# Side-chain swaps in a minibinder against a Bacteroides repeat protein

The target is a tetratricopeptide repeat protein from Bacteroides sp. 224, possibly just one domain of it. The site is a mostly helical surface with a short loop at one edge, faced by helices 1 and 3 of a 66-residue minibinder.

Target sequence: NNAAALLISNEEYQTARRLLEKVSPQSPSVWNNLGVIALQLGELDKAEELLNQAALVGLKEAVHNLEEVKKKREDDKKLKIEN

Starting binder: SSKIARLFQLVIFIALLFAEQHPEDAKEFLKKAEEYSRKFSKLSEDEREGFAKEFLKDVKDFADSN

Co-folded model of the target and the binder:
Amino acid sequence: NNAAALLISNEEYQTARRLLEKVSPQSPSVWNNLGVIALQLGELDKAEELLNQAALVGLKEAVHNLEEVKKKREDDKKLKIEN
Amino acid sequence: SSKIARLFQLVIFIALLFAEQHPEDAKEFLKKAEEYSRKFSKLSEDEREGFAKEFLKDVKDFADSN
């Protein structure tokens, strides 16, 4: 049940990503939210790239989200090391 | 869960963005989005995933028809 719920949630995040990628013109808020989507999908390098784009133009929520990416990287490293 | 709540917030953002880009059809759609937002906070965790999925489908249908 939990695994199935996580897979369904990821499918919805991928749909949200496809919709948001269609938006033109792109904006710092769009970059930030694409980064959040990538983070939720576990795509940490992509999340960091997108969030950095938003942060460079001063979007403060992107700076906060970058801390979340950093924490997720550390948590993932800890889980792998511990087994 | 927080993953579903975050998805719902993203769907709200997407809905508002597409409504802004298609103002001629936005009035009814925005009323719908506002109703979804009001109802979501009152739902149990079991109800929230299906509700968010339904809302995302409505946003996708709006985006596809414009």
């Amino acid at each position: 049940n939990n695994a199935a719920a996580l897979l369904i949630s990821n499918e919805e995040y991928q749909t949200a990503r496809r919709l948001l990628e269609k938006v033109s013109p792109q904006s710092p808020s769009v970059w930030n939210n694409l980064g959040v989507i990538a983070l939720q999908l576990g795509e940490l390098d992509k999340a960091e790239e997108l969030l950095n784009q938003a942060a460079l133009v001063g979007l403060k929520e992107a700076v906060h989200n970058l801390e979340e990416v950093k924490k997720k990287r550390e948590d993932d490293k800890k889980l792998k090391i511990e087994n | 869960s927080s993953k579903i709540a975050r998805l719902f917030q993203l769907v709200i953002f997407i809905a508002l963005l597409f409504a802004e880009q298609h103002p001629e059809d936005a009035k009814e759609f925005l009323k719908k989005a506002e109703e979804y937002s009001r109802k979501f906070s009152k739902l149990s965790e079991d109800e929230r995933e299906g509700f968010a999925k339904e809302f995302l489908k409505d946003v996708k249908d709006f985006a596809d028809s414009n």

The structures and binding effects described here may be plausible, but all are computed and none is measured. Each mutant is compared with the parent, the best design up to that point. Swaps are always in the binder.

## p.Glu49Asp + p.Leu56Met

Both positions are on helix 3, where Glu49 rests against target Ile8 and Leu56 against target Glu12 and Thr15. The mutant comes out far behind in the prediction, and no reliable binding arrangement emerges. Shorter Asp may fail to reach, or flexible Met may fit less snugly than Leu.

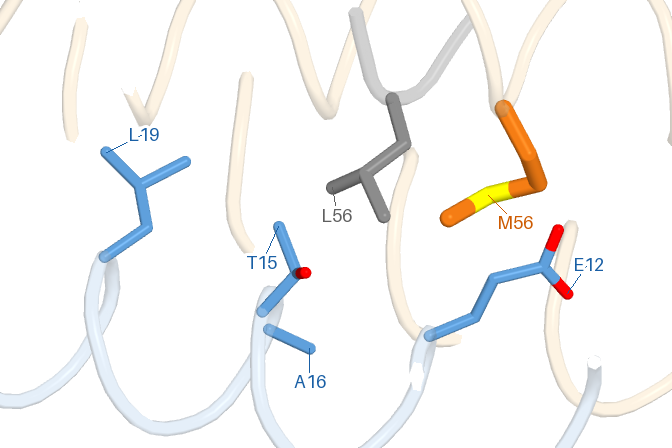
p.Leu56Met near target Glu12, Thr15, Ala16 and Leu19, with the old side chain gray, the new one orange and target residues blue. The close-ups each come from a single predicted structure, whose polar contacts are dashed; the text goes by what most predictions agree on, which may be fewer bonds.

## p.Lys3Val + p.Leu56Tyr

Lys3, on helix 1, lies along target Ser9 and Tyr13 and hydrogen-bonds to Asn10 and the Gln40 backbone; its own backbone bonds to Tyr13. Leu56 meets target Glu12 and Thr15. These swaps are expected to reduce affinity sharply. The binder cannot be placed with confidence, perhaps because Val has no polar tip or because Tyr crowds position 56.

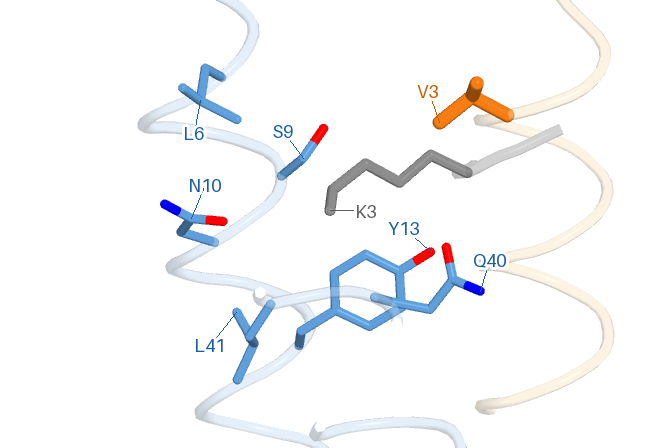
p.Lys3Val near target Ser9, Asn10, Tyr13 and Gln40.

## p.Leu10Ala + p.Ala63Ile

Leu10, on helix 1, sits against target Tyr13, Asn33 and Ile37, while Ala63, on helix 3, only grazes target Leu19. This mutant underperforms in silico. Ile63 reaches target Leu19, Lys22 and Val23, and binder Leu17 and Gln21 gain contacts. However, Ala10 loses its hold, Lys3 lets go of target Asn10, and Phe18 leaves target Leu19. The missing nonpolar bulk at position 10 probably outweighs the gains.

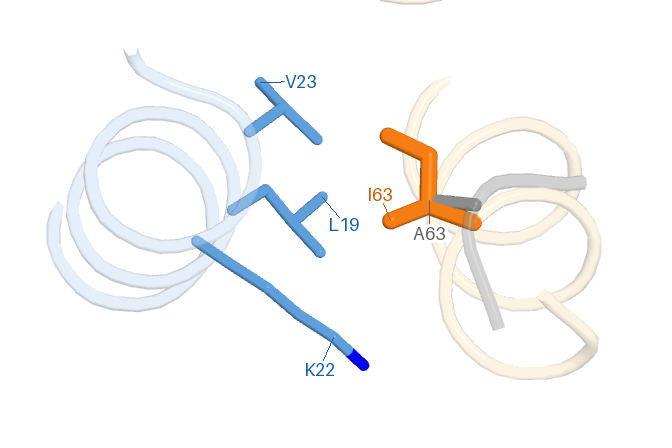
p.Ala63Ile near target Leu19, Lys22 and Val23.

## p.Ile4Leu + p.Glu49Arg

Ile4 brushes target Ser9, and Glu49 leans on target Ile8. The pair comes out behind in the prediction. Leu4 makes no lasting contact, Arg49 shifts to target Ala5, and Lys3 settles against target Gln40. These peripheral changes offer no clear explanation.

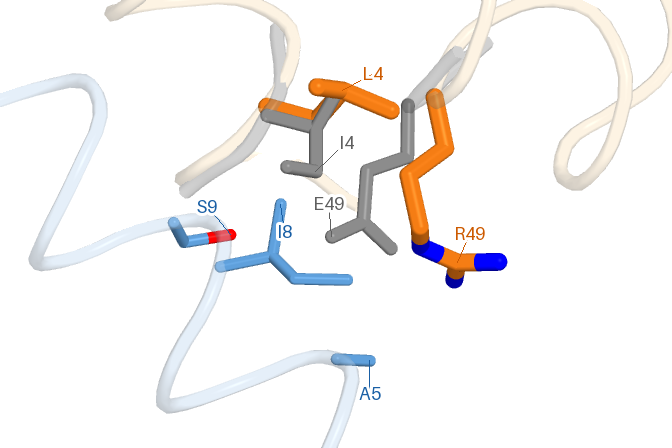
p.Ile4Leu + p.Glu49Arg near target Ala5, Ile8 and Ser9.

## p.Lys3Arg + p.Arg6Thr

Lys3 bonds to target Asn10 and the Gln40 backbone, and Arg6 forms a salt bridge with target Glu68. The swaps are expected to enhance affinity, and this mutant becomes the parent. Arg3 keeps those hydrogen bonds and adds one to the Gln40 side chain. Thr6 gives up the salt bridge and nestles against target Tyr13 and Gln40. Arginine's broad, donor-rich tip plausibly suits these amides, though either swap could be responsible.

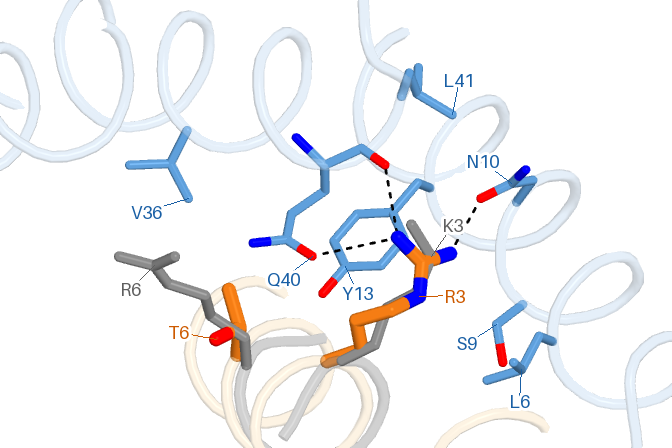
p.Lys3Arg + p.Arg6Thr near target Ser9, Asn10, Tyr13 and Gln40.

## p.Arg3Tyr + p.Leu56Trp

Arg3 engages target Asn10, Tyr13 and Gln40, and Leu56 covers target Glu12 and Thr15. With rings at both positions, the mutant underperforms badly in silico and has no dependable docked structure. Tyr probably cannot reproduce arginine's hydrogen bonds, and Trp may be too large.

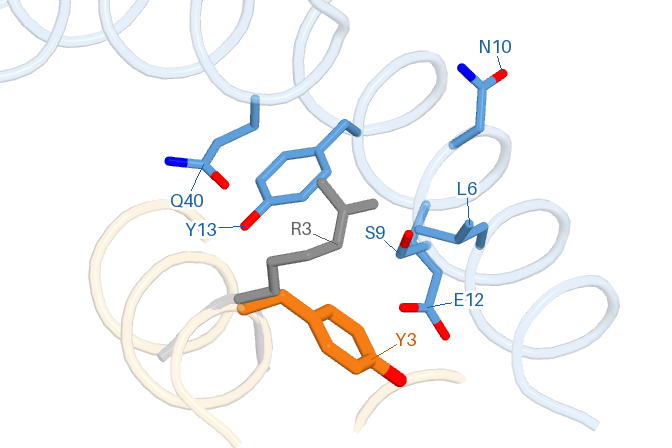
p.Arg3Tyr near target Ser9, Asn10, Tyr13 and Gln40.

## p.Arg3His + p.Phe13Tyr

Arg3 holds target Asn10 and Gln40, while binder Phe13, on helix 1, lies among target Leu20, Ser29, Val30 and Asn33. A large drop in affinity is expected, and the binder's placement becomes uncertain. His may be too short to bridge the amides, and the added hydroxyl may sit poorly on a partly nonpolar patch.

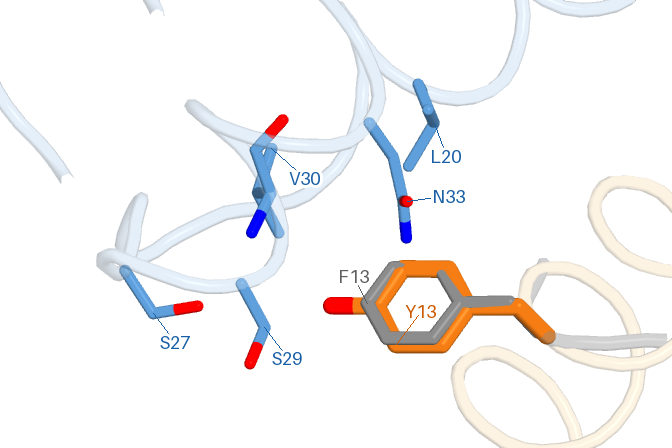
p.Phe13Tyr near target Leu20, Ser29, Val30 and Asn33.

## p.Phe13Ile + p.Lys53Glu

The Phe13 ring spans target Leu20, Ser29, Val30 and Asn33. Lys53, on helix 3, runs alongside target Ile8 and Glu12. The prediction puts this mutant far behind, without a trustworthy complex. Ile lacks the flat ring, and Glu53 would bring like charge close to target Glu12; either could be costly.

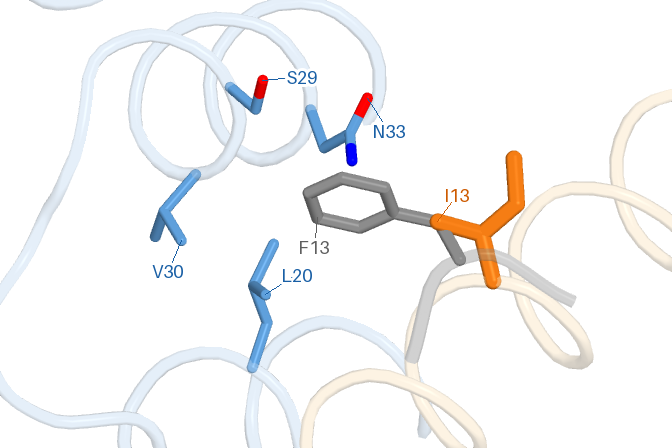
p.Phe13Ile near target Leu20, Ser29, Val30 and Asn33.

## p.Leu10Phe + p.Glu49Arg

Leu10 contacts target Tyr13, Asn33 and Ile37, whereas Glu49 now only skims target Ala5, Ile8 and Ser9. In silico, the mutant underperforms by a wide margin and finds no convincing docking. Phe may overfill position 10, although Arg49 also appeared in an earlier mutant that fell behind.

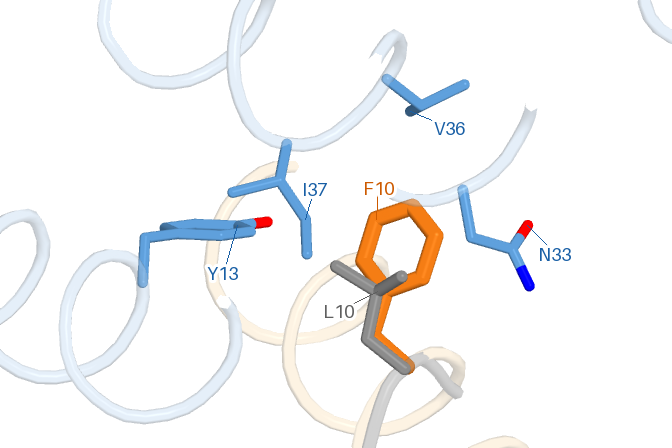
p.Leu10Phe near target Tyr13, Asn33, Val36 and Ile37.

## p.Ile14Leu + p.Asp46His

Ile14, on helix 1, meets target Ala16, Leu19 and Leu20. Asp46, on helix 3, is marginally in touch with target Asn1. Expected affinity is essentially unchanged, so the parent stays. Leu14 keeps the same partners and His46 has no persistent contact, suggesting that this nonpolar patch accepts either isomer.

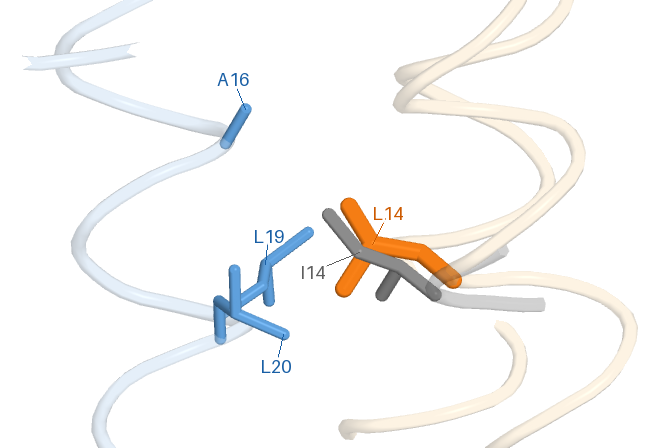
p.Ile14Leu near target Ala16, Leu19 and Leu20.

## p.Arg3Gln + p.Phe18Val

Arg3 bonds to target Asn10 and Gln40, and Phe18, on helix 1, covers target Leu19 and Val23. This combination is expected to reduce affinity greatly. Gln3 retains only its backbone bond to target Tyr13, and Val18 reaches only Val23. Both side chains are shorter, and the lost polar and nonpolar contacts probably account for the drop.

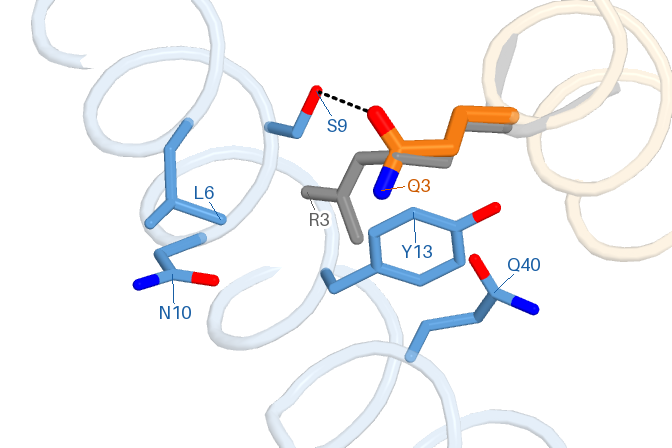
p.Arg3Gln near target Ser9, Asn10, Tyr13 and Gln40.

## p.Leu10Thr + p.Leu56Ile

Leu10 rests on target Tyr13, Asn33 and Ile37, and Leu56 on target Glu12 and Thr15. The mutant lands far behind in the prediction. Ile56 keeps its partners, but Thr10 touches only Ile37. Arg3 gains a bond to target Ser9, while Thr6 leaves target Gln40 and Lys53 leaves target Ile8. Thr may be too small and polar here, though a poorer fit of Ile56 remains possible.

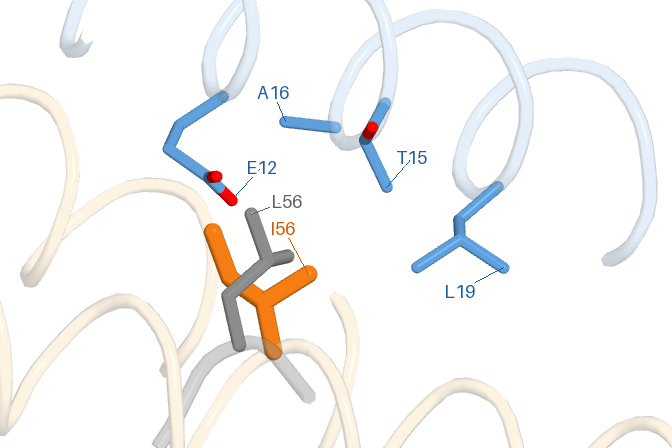
p.Leu56Ile near target Glu12, Thr15, Ala16 and Leu19.

## p.Leu10Ile + p.Ala63Val

Leu10 touches target Tyr13, Asn33 and Ile37, and Ala63 scarcely reaches target Leu19. This mutant outperforms the parent in silico and replaces it. Val63 fits against target Leu19, Lys22 and Val23, a likely source of the gain, although it is not tested alone. Ile10 touches only Ile37, just as Thr did, so contacts alone do not separate them; its greater nonpolar bulk may matter.

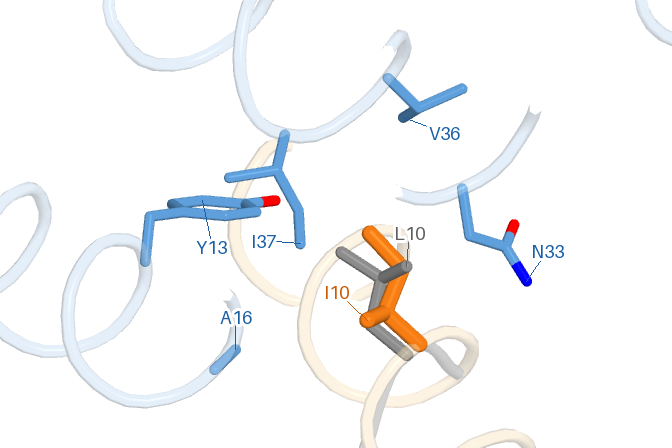
p.Leu10Ile near target Tyr13, Asn33, Val36 and Ile37.

## p.Ala33Val + p.Ser37Thr

Binder Ala33 and Ser37 are on helix 2 and have no regular contact with the target. The mutant comes out level in the prediction and is not carried forward. Val33 and Thr37 also stay clear of the interface, which probably explains the lack of effect.

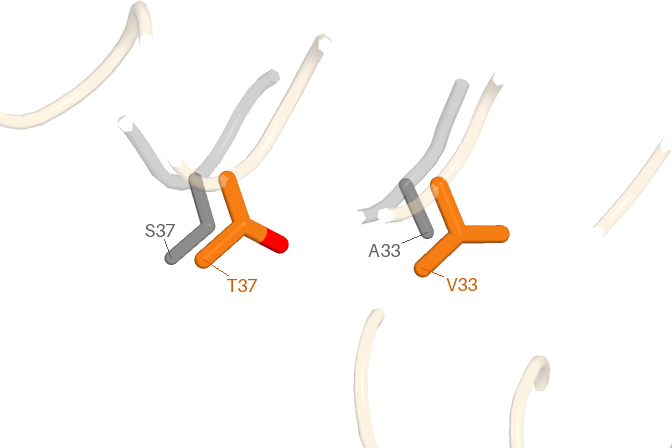
p.Ala33Val + p.Ser37Thr, with no target residue close enough to draw.

## p.Phe13His + p.Gln21Asn

Phe13 contacts target Leu20, Ser29, Val30 and Asn33, while Gln21, on helix 1, hydrogen-bonds to the backbone of target Val23. The swaps are expected to reduce affinity. Asn21 preserves that bond. His13 stays by Ser29 and bonds to Asn33 but loses Leu20 and Val30, so the new hydrogen bond seems a poor trade for nonpolar packing.

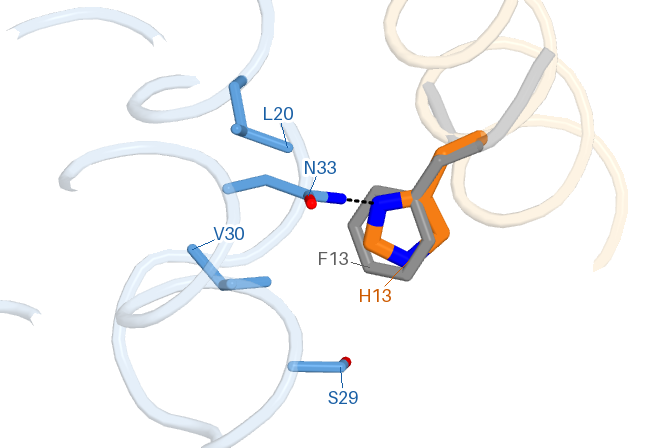
p.Phe13His near target Leu20, Ser29, Val30 and Asn33.

## p.Ile14Leu + p.Glu49Ala

Ile14 sits against target Ala16, Leu19 and Leu20, and Glu49 has no stable partner on the target in this parent. The mutant performs about equally in silico, and the parent is retained. Leu14 again keeps its contacts, Ala49 touches target Leu7, Arg3 bonds to the target Ser9 backbone, and Leu56 reaches target Ala16. These additions bring no evident benefit, and Glu49 appears dispensable here.

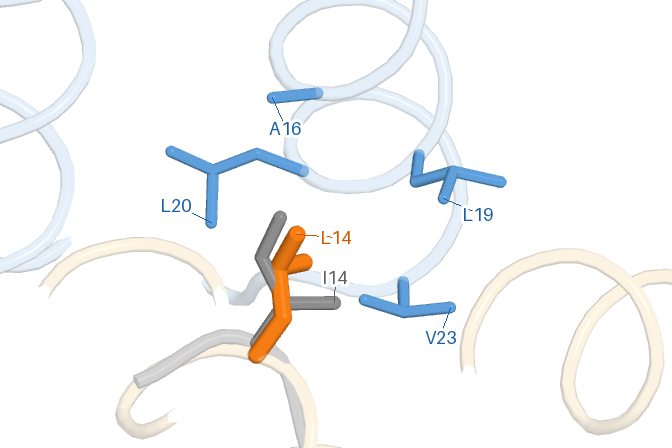
p.Ile14Leu near target Ala16, Leu19, Leu20 and Val23.

## p.Phe18Tyr + p.Gln21Leu

Phe18 now touches only target Val23, whose backbone bonds to Gln21. Little change in affinity is expected, and neither swap is kept. Tyr18 maintains the ring contact, while Leu21 exchanges the hydrogen bond for packing against target Val23 and Pro25. The two kinds of contact may be of similar value at this edge.

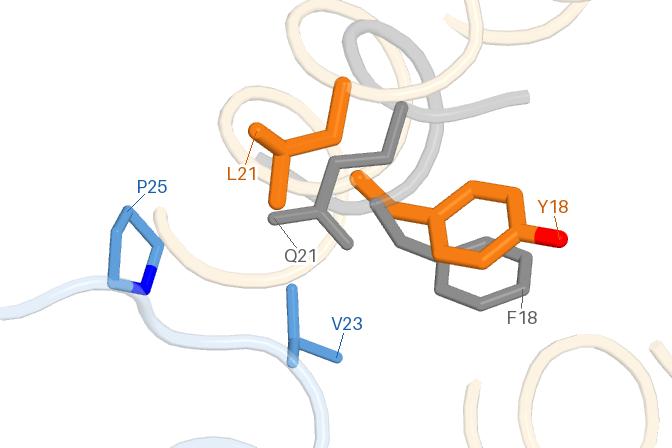
p.Phe18Tyr + p.Gln21Leu near target Val23 and Pro25.

## The final design

The best design carries p.Lys3Arg + p.Arg6Thr + p.Leu10Ile + p.Ala63Val. It comes out far ahead of the starting binder in the prediction, with a confidently modelled interface.

Final binder: SSRIATLFQIVIFIALLFAEQHPEDAKEFLKKAEEYSRKFSKLSEDEREGFAKEFLKDVKDFVDSN

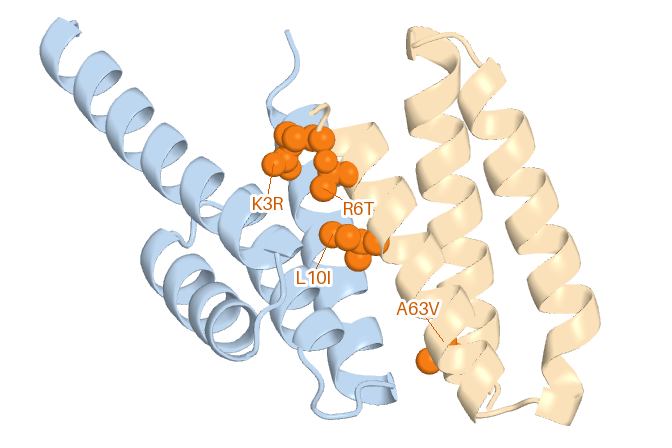
The final complex, with the target pale blue, the binder pale orange and side chains that differ from the start shown as orange spheres.

## What this target wants

Because the swaps come in pairs, individual preferences are inferred. On helix 1, the predictions favor a long, positively charged hydrogen-bond donor at position 3, with Arg reaching target Asn10 and the Gln40 backbone. Thr6 accompanies it, but has no firm target contact in the final model. Leu7, never varied, lies against target Glu12 and Tyr13.

The nonpolar center favors Ile or Leu at position 10 against target Ile37, Phe at 13 over target Leu20 and Val30, and Ile or Leu at 14 against target Ala16, Leu19 and Leu20. Near target Val23, the unvaried Leu17 is joined by an aromatic ring at 18 and either Gln or Leu at 21.

On helix 3, the predictions favor Lys53 and Leu56 beside target Glu12, and Val63 against target Leu19, Lys22 and Val23. Lys60 and Asp64, both unvaried, add packing on target Thr15 and Leu19 and a salt bridge to target Lys22, respectively.

The predictions disfavor shorter or aromatic residues at 3; small, polar or aromatic ones at 10; Val at 18; Asp or Arg at 49; negative charge at 53; and every tested replacement of Phe13 or Leu56. Some of these may only share the blame for a partner swap.